The site on this target, a cytoplasmic protein from Bacteroidota, mixes greasy side chains with acidic and polar ones across helices and loops. A binder has to cover the greasy parts without stranding charged groups away from water. The candidate is an 89-residue helical minibinder. Every structure and change in binding described here comes from a computer prediction, with nothing measured at the bench.

Target sequence: MEDAPMPDEKVFMDILTMKMPFGKYRDTPLKKLPVSYLEWFARKGFPKGYIGILLQALYEIRINGISLPGDNKY

Starting binder: SRILKRIKATFERIILRLIREAKGEKPSKKELEILSKESGVSPKDIEKIFSLSEKELKKKLKGMSLNELAKYAVALAEYNEILKAKAAQ

This is the structural model for those sequences.
């Protein structure tokens, strides 16, 4: 039986391929979002729903020093 | 930490899945240059992982650092997008 992707696998694949669906950076690839924008969400709270899960995982990638090629350091 | 180990395993799985999804279609020389620019992995190194058997690839991936795995994951995600664009023609 081909198992459905584990939540971590789908989340990280979506980070690599999806775009921000709303806000100041609408249509910007998630991996290119500025760390300052992610920090703002960390302070006020990540959005509810799946996009919030993606943004929180991306933030954790960035604060752990993992570089995704093409990411935005500003 | 625990999340870094999960991220590493996740990128290994993503890379294997994307290689399988390419179904033996190897990047052209021009495509290797595009993938190299997007990922930071040399064209030769990208080409090599398409030459490996799945067993050889699994072994190579286990020997990579997390940052190396992230680069290859970006390269293969981009190749998957190239293949999708070709299929839509």
């Amino acid at each position: 039986m081909e198992d459905a992707p584990m939540p971590d696998e789908k989340v990280f694949m979506d980070i690599l391929t999806m775009k921000m669906p709303f806000g100041k950076y609408r249509d910007t690839p998630l991996k290119k979002l500025p760390v300052s924008y992610l920090e703002w969400f960390a302070r006020k709270g990540f959005p509810k729903g799946y996009i919030g899960i993606l943004l929180q995982a991306l933030y954790e990638i960035r604060i752990n020093g993992i570089s995704l090629p093409g990411d935005n350091k500003y | 930490s625990r999340i870094l180990k999960r991220i590493k395993a996740t990128f290994e799985r993503i890379i294997l899945r994307l290689i399988r999804e390419a179904k033996g279609e190897k990047p052209s020389k021009k495509e290797l240059e595009i993938l190299s620019k997007e990922s930071g992995v040399s064209p030769k190194d990208i080409e090599k992982i398409f030459s490996l058997s799945e067993k050889e690839l699994k072994k190579k991936l286990k020997g990579m650092s997390l940052n190396e795995l992230a680069k290859y994951a970006v390269a293969l995600a981009e190749y998957n997008e190239i293949l999708k664009a070709k299929a839509a023609q």

The model cannot place the starting binder on the target with confidence. Each mutant is made from, and compared with, the best design so far, called the working design.

## Mutant 1: position 70

Isoleucine in place of Ala70, in the binder's fifth helix, ranks worse. Neither version docks reliably, so contacts cannot explain the drop. Alanine stays.

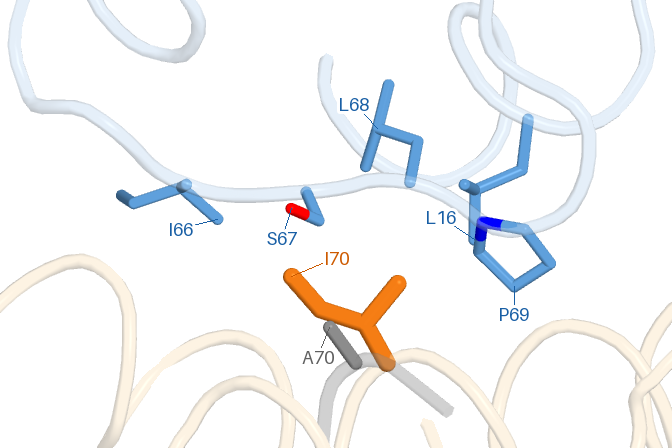
Isoleucine in place of Ala70 near target Leu16 and Ile66 to Pro69, with the old side chain gray, the new one orange and target residues blue. In every panel, a dashed line is a polar contact in that particular model; some don't hold up in repeat predictions, and the text doesn't count them.

## Mutant 2: position 3

With glutamine in place of Ile3, in the first helix, the binder comes out ahead in the prediction. The model now settles on a placement, with Gln3 grazing target Glu60 and Asn64. An amide plausibly suits these polar neighbors better than a hydrocarbon does. This becomes the working design.

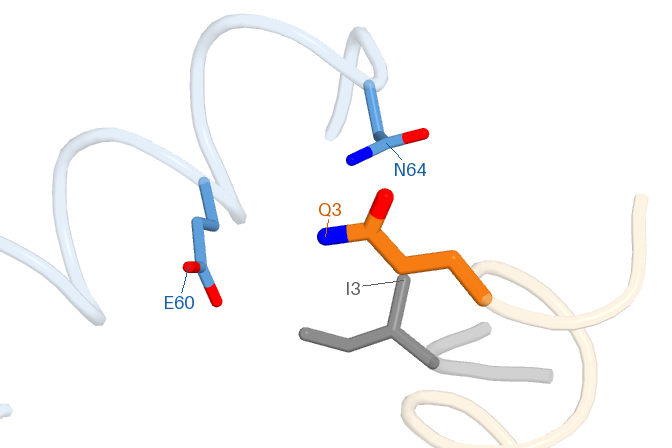
Glutamine in place of Ile3, with target Glu60 and Asn64.

## Mutant 3: position 11

Isoleucine in place of Phe11, also in the first helix, makes the binder far less likely to bind, by the model. Phe11 rests against target Phe12, whereas the mutant has no dependable placement. A branched aliphatic group is probably a poor substitute for ring-to-ring packing, and phenylalanine is retained.

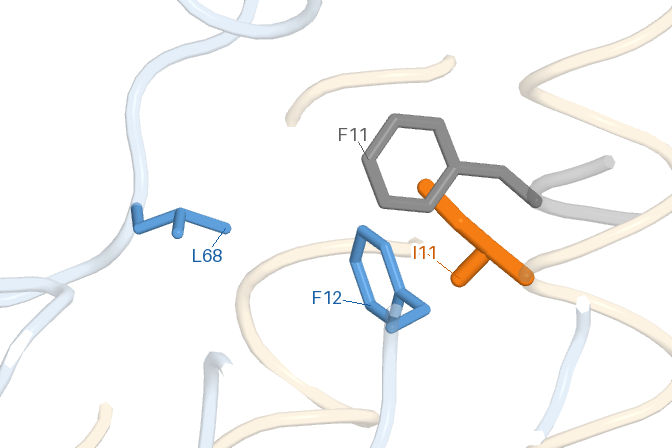
Isoleucine in place of Phe11, with target Phe12 and Leu68.

## Mutant 4: position 4

Tyrosine in place of Leu4 ranks far worse. The first-helix leucine lies against target Asn64, and with tyrosine the model loses confidence in the complex. The long, rigid ring may not fit there. Leucine stays.

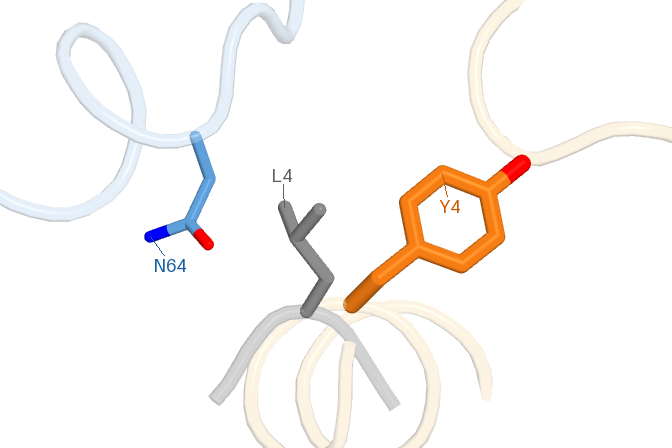
Tyrosine in place of Leu4, with target Asn64.

## Mutant 5: positions 10 and 26

Isoleucine in place of Thr10, together with proline in place of Lys26, ranks better. In the first helix, Thr10 touches target Asp8, Glu9 and Phe12, while Ile10 touches Asp8 and Phe12. Position 26, in a loop, makes no lasting target contact either way. Elsewhere, binder Gln3 settles against target Glu60, and binder Arg6 gains salt bridges to Asp8 and Glu60.

Isoleucine may give Phe12 a greasier partner and proline may stiffen the loop, but their effects cannot be separated. Both are carried forward.

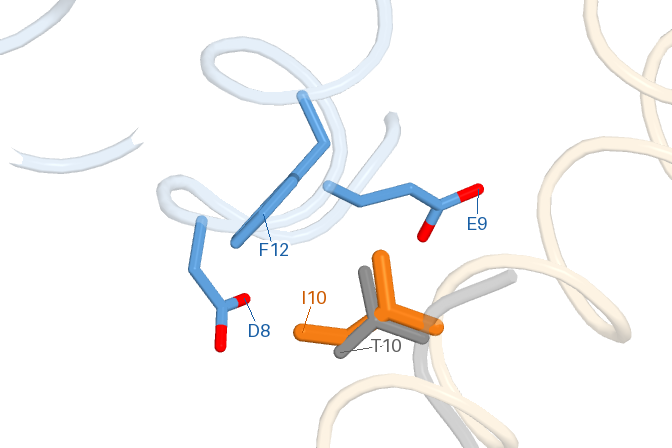
Isoleucine in place of Thr10, with target Asp8, Glu9 and Phe12.

## Mutant 6: positions 5, 71, 80 and 81

This mutant has arginine in place of Lys5, glutamine in place of Lys71, serine in place of Asn80 and glutamine in place of Glu81. It is more likely to bind, by the model.

Positions 5 and 80 have no steady target partner before or after. In the fifth helix, position 71 still lies on target Pro69 and position 81 on target Thr17. Neutral amides may be cheaper than charges to bury against these uncharged residues, but the contacts are unchanged and single out no mutation. All four join the working design.

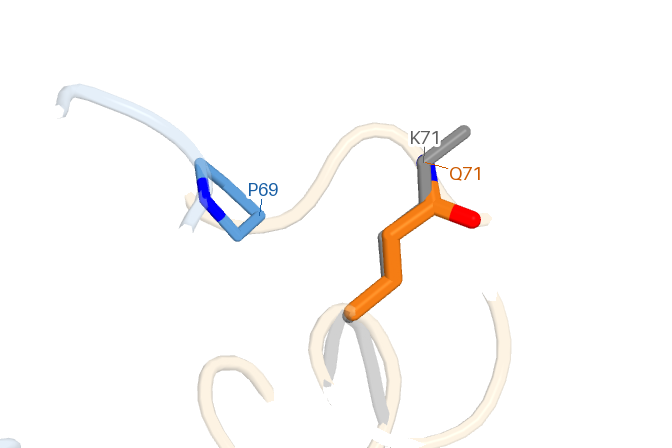
Glutamine in place of Lys71, with target Pro69.

## Mutant 7: position 70

Leucine in place of Ala70 comes out far behind in the prediction. Alanine just brushes the target loop from Ile66 to Pro69, and with leucine no trustworthy placement remains. Since isoleucine also ranks worse here, the likely explanation is a lack of room. Alanine is kept.

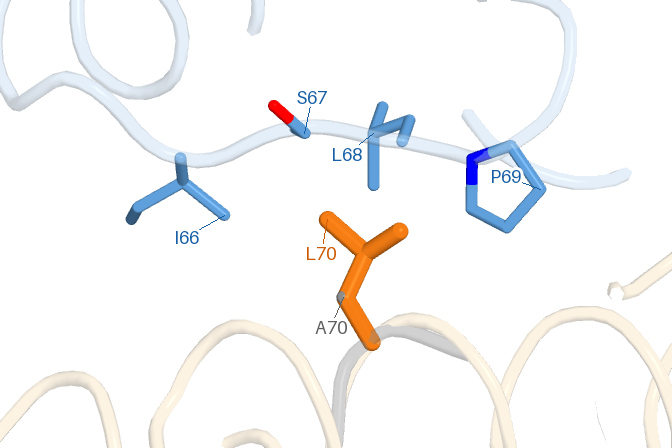
Leucine in place of Ala70, overlaid on the working design's pose, with target Ile66 to Pro69.

## Mutant 8: position 66

Alanine in place of the binder's Leu66, in the fifth helix, ranks better. Both side chains touch the target's Ile66, but the first helix changes partners. Binder Leu4 moves from target Asn64 to Ile66, binder Gln3 and Ile7 come to rest on Asn64, and Gln3 gives up a hydrogen bond to Glu60. The smaller side chain seems to make room for the first helix around target Ile66. Alanine is carried forward.

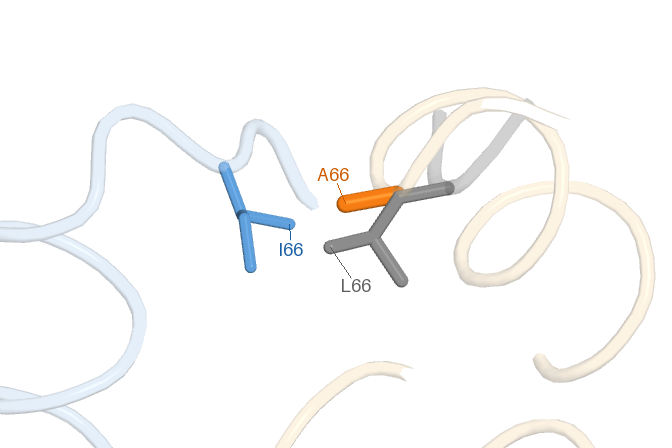
Alanine in place of binder Leu66, with target Ile66.

## Mutant 9: positions 4, 6, 11 and 37

Combining alanine in place of Leu4, glutamine in place of Arg6, aspartate in place of Phe11 and glutamate in place of Lys37 gives a binder that ranks far worse. It has no reliable placement.

In the working design, Leu4 lies on target Ile66, Arg6 pairs with Asp8 and Phe11 rests on Phe12, while Lys37, in the second helix, has no steady partner. Stripping away hydrophobic packing and a salt bridge while adding negative charge near an acidic site could explain the fall, though no single mutation can be blamed. None is kept.

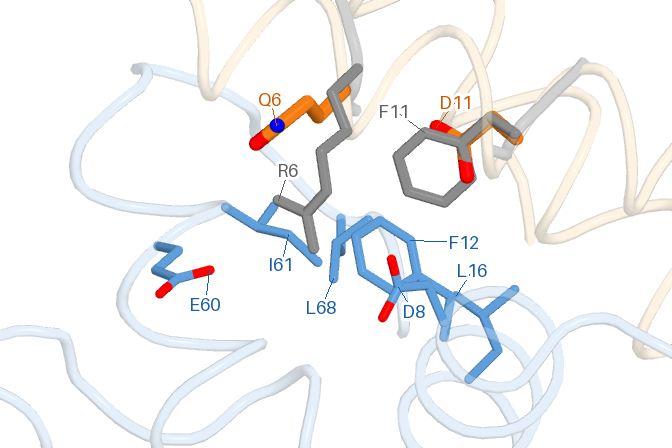
Aspartate in place of Phe11 and glutamine in place of Arg6, overlaid on the working design's pose, with target residues including Asp8, Phe12 and Glu60.

## Mutant 10: position 48

Glutamate in place of Lys48 leaves the ranking about level. This third-helix position makes no lasting target contact with either charge. Binder Arg17 trades its salt bridge to target Glu9 for contact with target Ala4, at no evident net cost. The working design is unchanged.

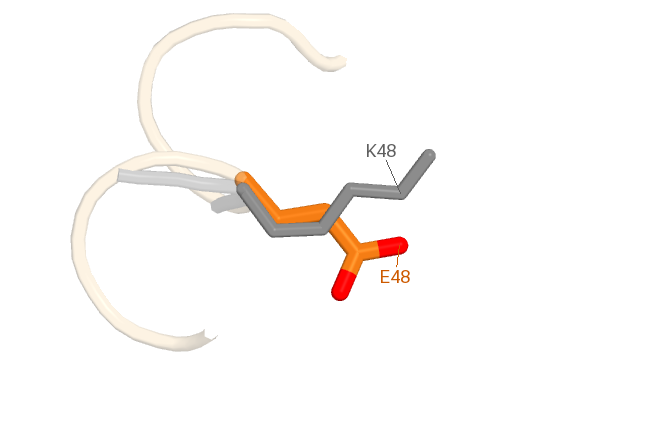
Glutamate in place of Lys48, with no target residue close enough to draw.

## Mutant 11: position 37

With glutamate in place of Lys37 alone, the binder is about as likely to bind, by the model. Neither side chain holds a target contact, so the drop in mutant 9 probably stems from its first-helix mutations. Lysine stays.

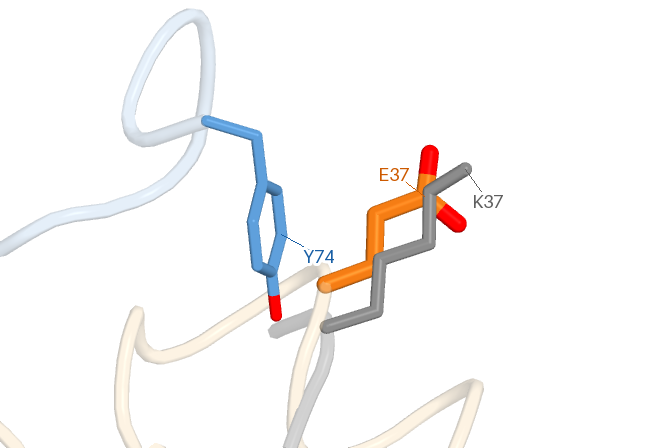
Glutamate in place of Lys37, with target Tyr74.

## Mutant 12: position 11

Tyrosine in place of Phe11 comes out behind in the prediction. The ring still rests on target Phe12, now also reaches Leu16 and Ile61, and hydrogen-bonds to the Phe12 backbone. Binder Arg6 also picks up a salt bridge to target Glu60.

These added contacts do not explain the drop, though burying a hydroxyl among greasy residues may cost more than its bond repays. Tyrosine does less harm than isoleucine did, consistent with a preference for a ring. Phenylalanine remains.

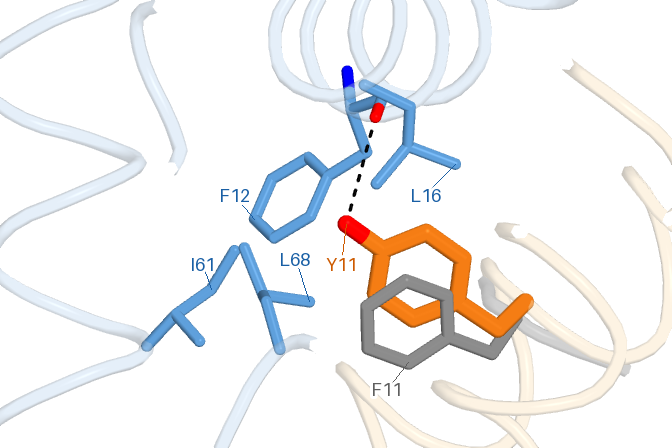
Tyrosine in place of Phe11, with target Phe12, Leu16, Ile61 and Leu68.

## Mutant 13: positions 25 and 49

Asparagine in place of Glu25 and leucine in place of Ile49 together rank about the same. These positions, in a loop and the third helix respectively, lack steady target contacts before and after. Neither mutation is adopted.

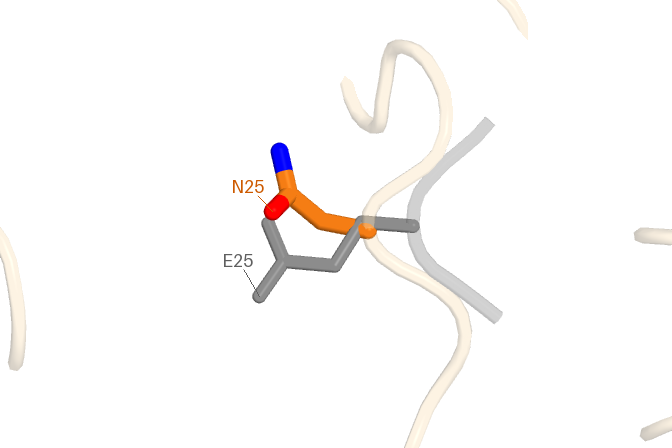
Asparagine in place of Glu25, with no target residue close enough to draw.

## Mutant 14: position 21

Aspartate in place of Glu21 draws level in the prediction. The first-helix glutamate sits near the like charge of target Glu2, and the shorter aspartate loses that approach. Any repulsion there appears to matter little. Glutamate stays.

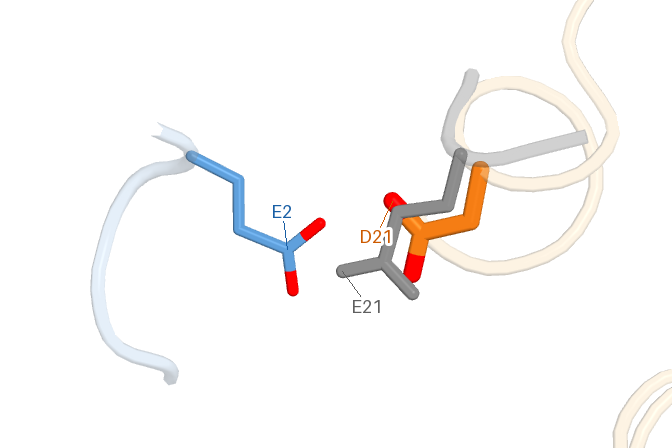
Aspartate in place of Glu21, with target Glu2.

## Mutant 15: positions 1 and 71

With tyrosine in place of Ser1 and asparagine in place of Gln71, the binder is less likely to bind, by the model. Position 1, at the chain's tip, still only skims target Asn64, and position 71 still lies on Pro69. Binder Asn67 gains a hydrogen bond to the backbone of target Gly65, and binder Glu21 moves away from target Glu2, but Gln3 loses its packing on Asn64. That loss may contribute, although either mutation could be responsible. Both are dropped.

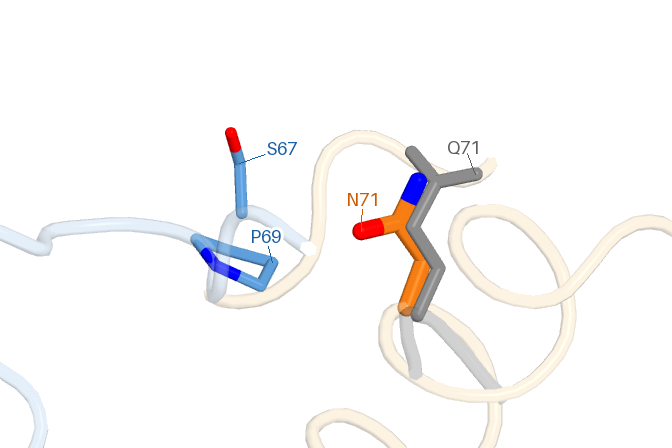
Asparagine in place of Gln71, with target Ser67 and Pro69.

## Mutant 16: position 7

Valine in place of Ile7 ranks worse. The first-helix isoleucine spans target Phe12, Asn64 and Ile66, while valine, a carbon smaller, no longer reaches Asn64. Binder Arg17 also loses its salt bridge to target Glu9, but mutant 10 tolerates that, so poorer filling is the likelier cause. Isoleucine is retained.

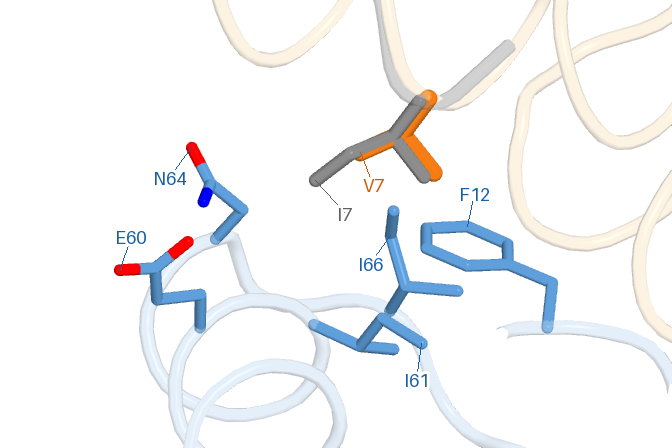
Valine in place of Ile7, with target residues including Phe12, Asn64 and Ile66.

## What the predictions favor

The best design is mutant 8, which also carries the mutations of mutants 2, 5 and 6. It ranks far better than the start, and its predicted interface is confident.

Final binder: SRQLRRIKAIFERIILRLIREAKGEPPSKKELEILSKESGVSPKDIEKIFSLSEKELKKKLKGMSANELAQYAVALAEYSQILKAKAAQ

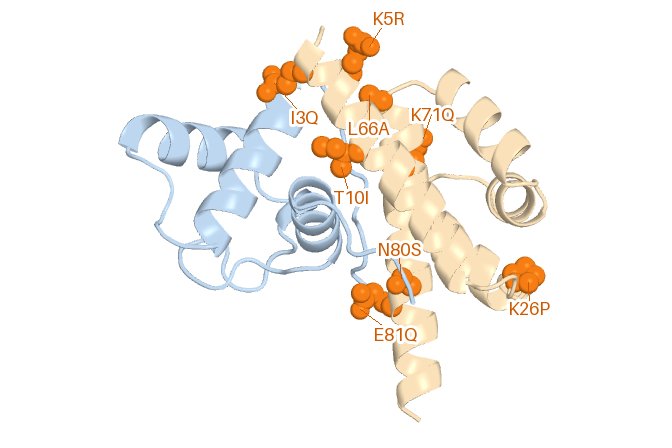
The final complex, with the target pale blue, the binder pale orange and side chains that differ from the start as orange spheres.

The binder's first helix carries most of the modelled interface. The predictions favor a hydrophobic face, with Ile7, Ile10, Phe11 and Ile14 around target Phe12, Leu4 on target Ile66 and Leu18 on target Met13. At its polar rim, Gln3 meets target Asn64, Arg6 pairs with Asp8, and Arg13 and Arg17 pair with Glu9. From the second helix, Glu38 pairs with target Lys31.

Along the fifth helix, the predictions favor alanine at binder positions 66 and 70, beside the target loop. Binder Asn67 hydrogen-bonds to the backbone of target Ser67, Gln71 and Val74 cover Pro69, Ala77 meets Met13 and Leu16, and Gln81 rests on Thr17. Many of these contacts are never tested individually.

On the binder, the predictions argue against bulk at 66 or 70, tyrosine at 4, a smaller side chain at 7, and replacing Phe11, even with a residue that makes more contacts.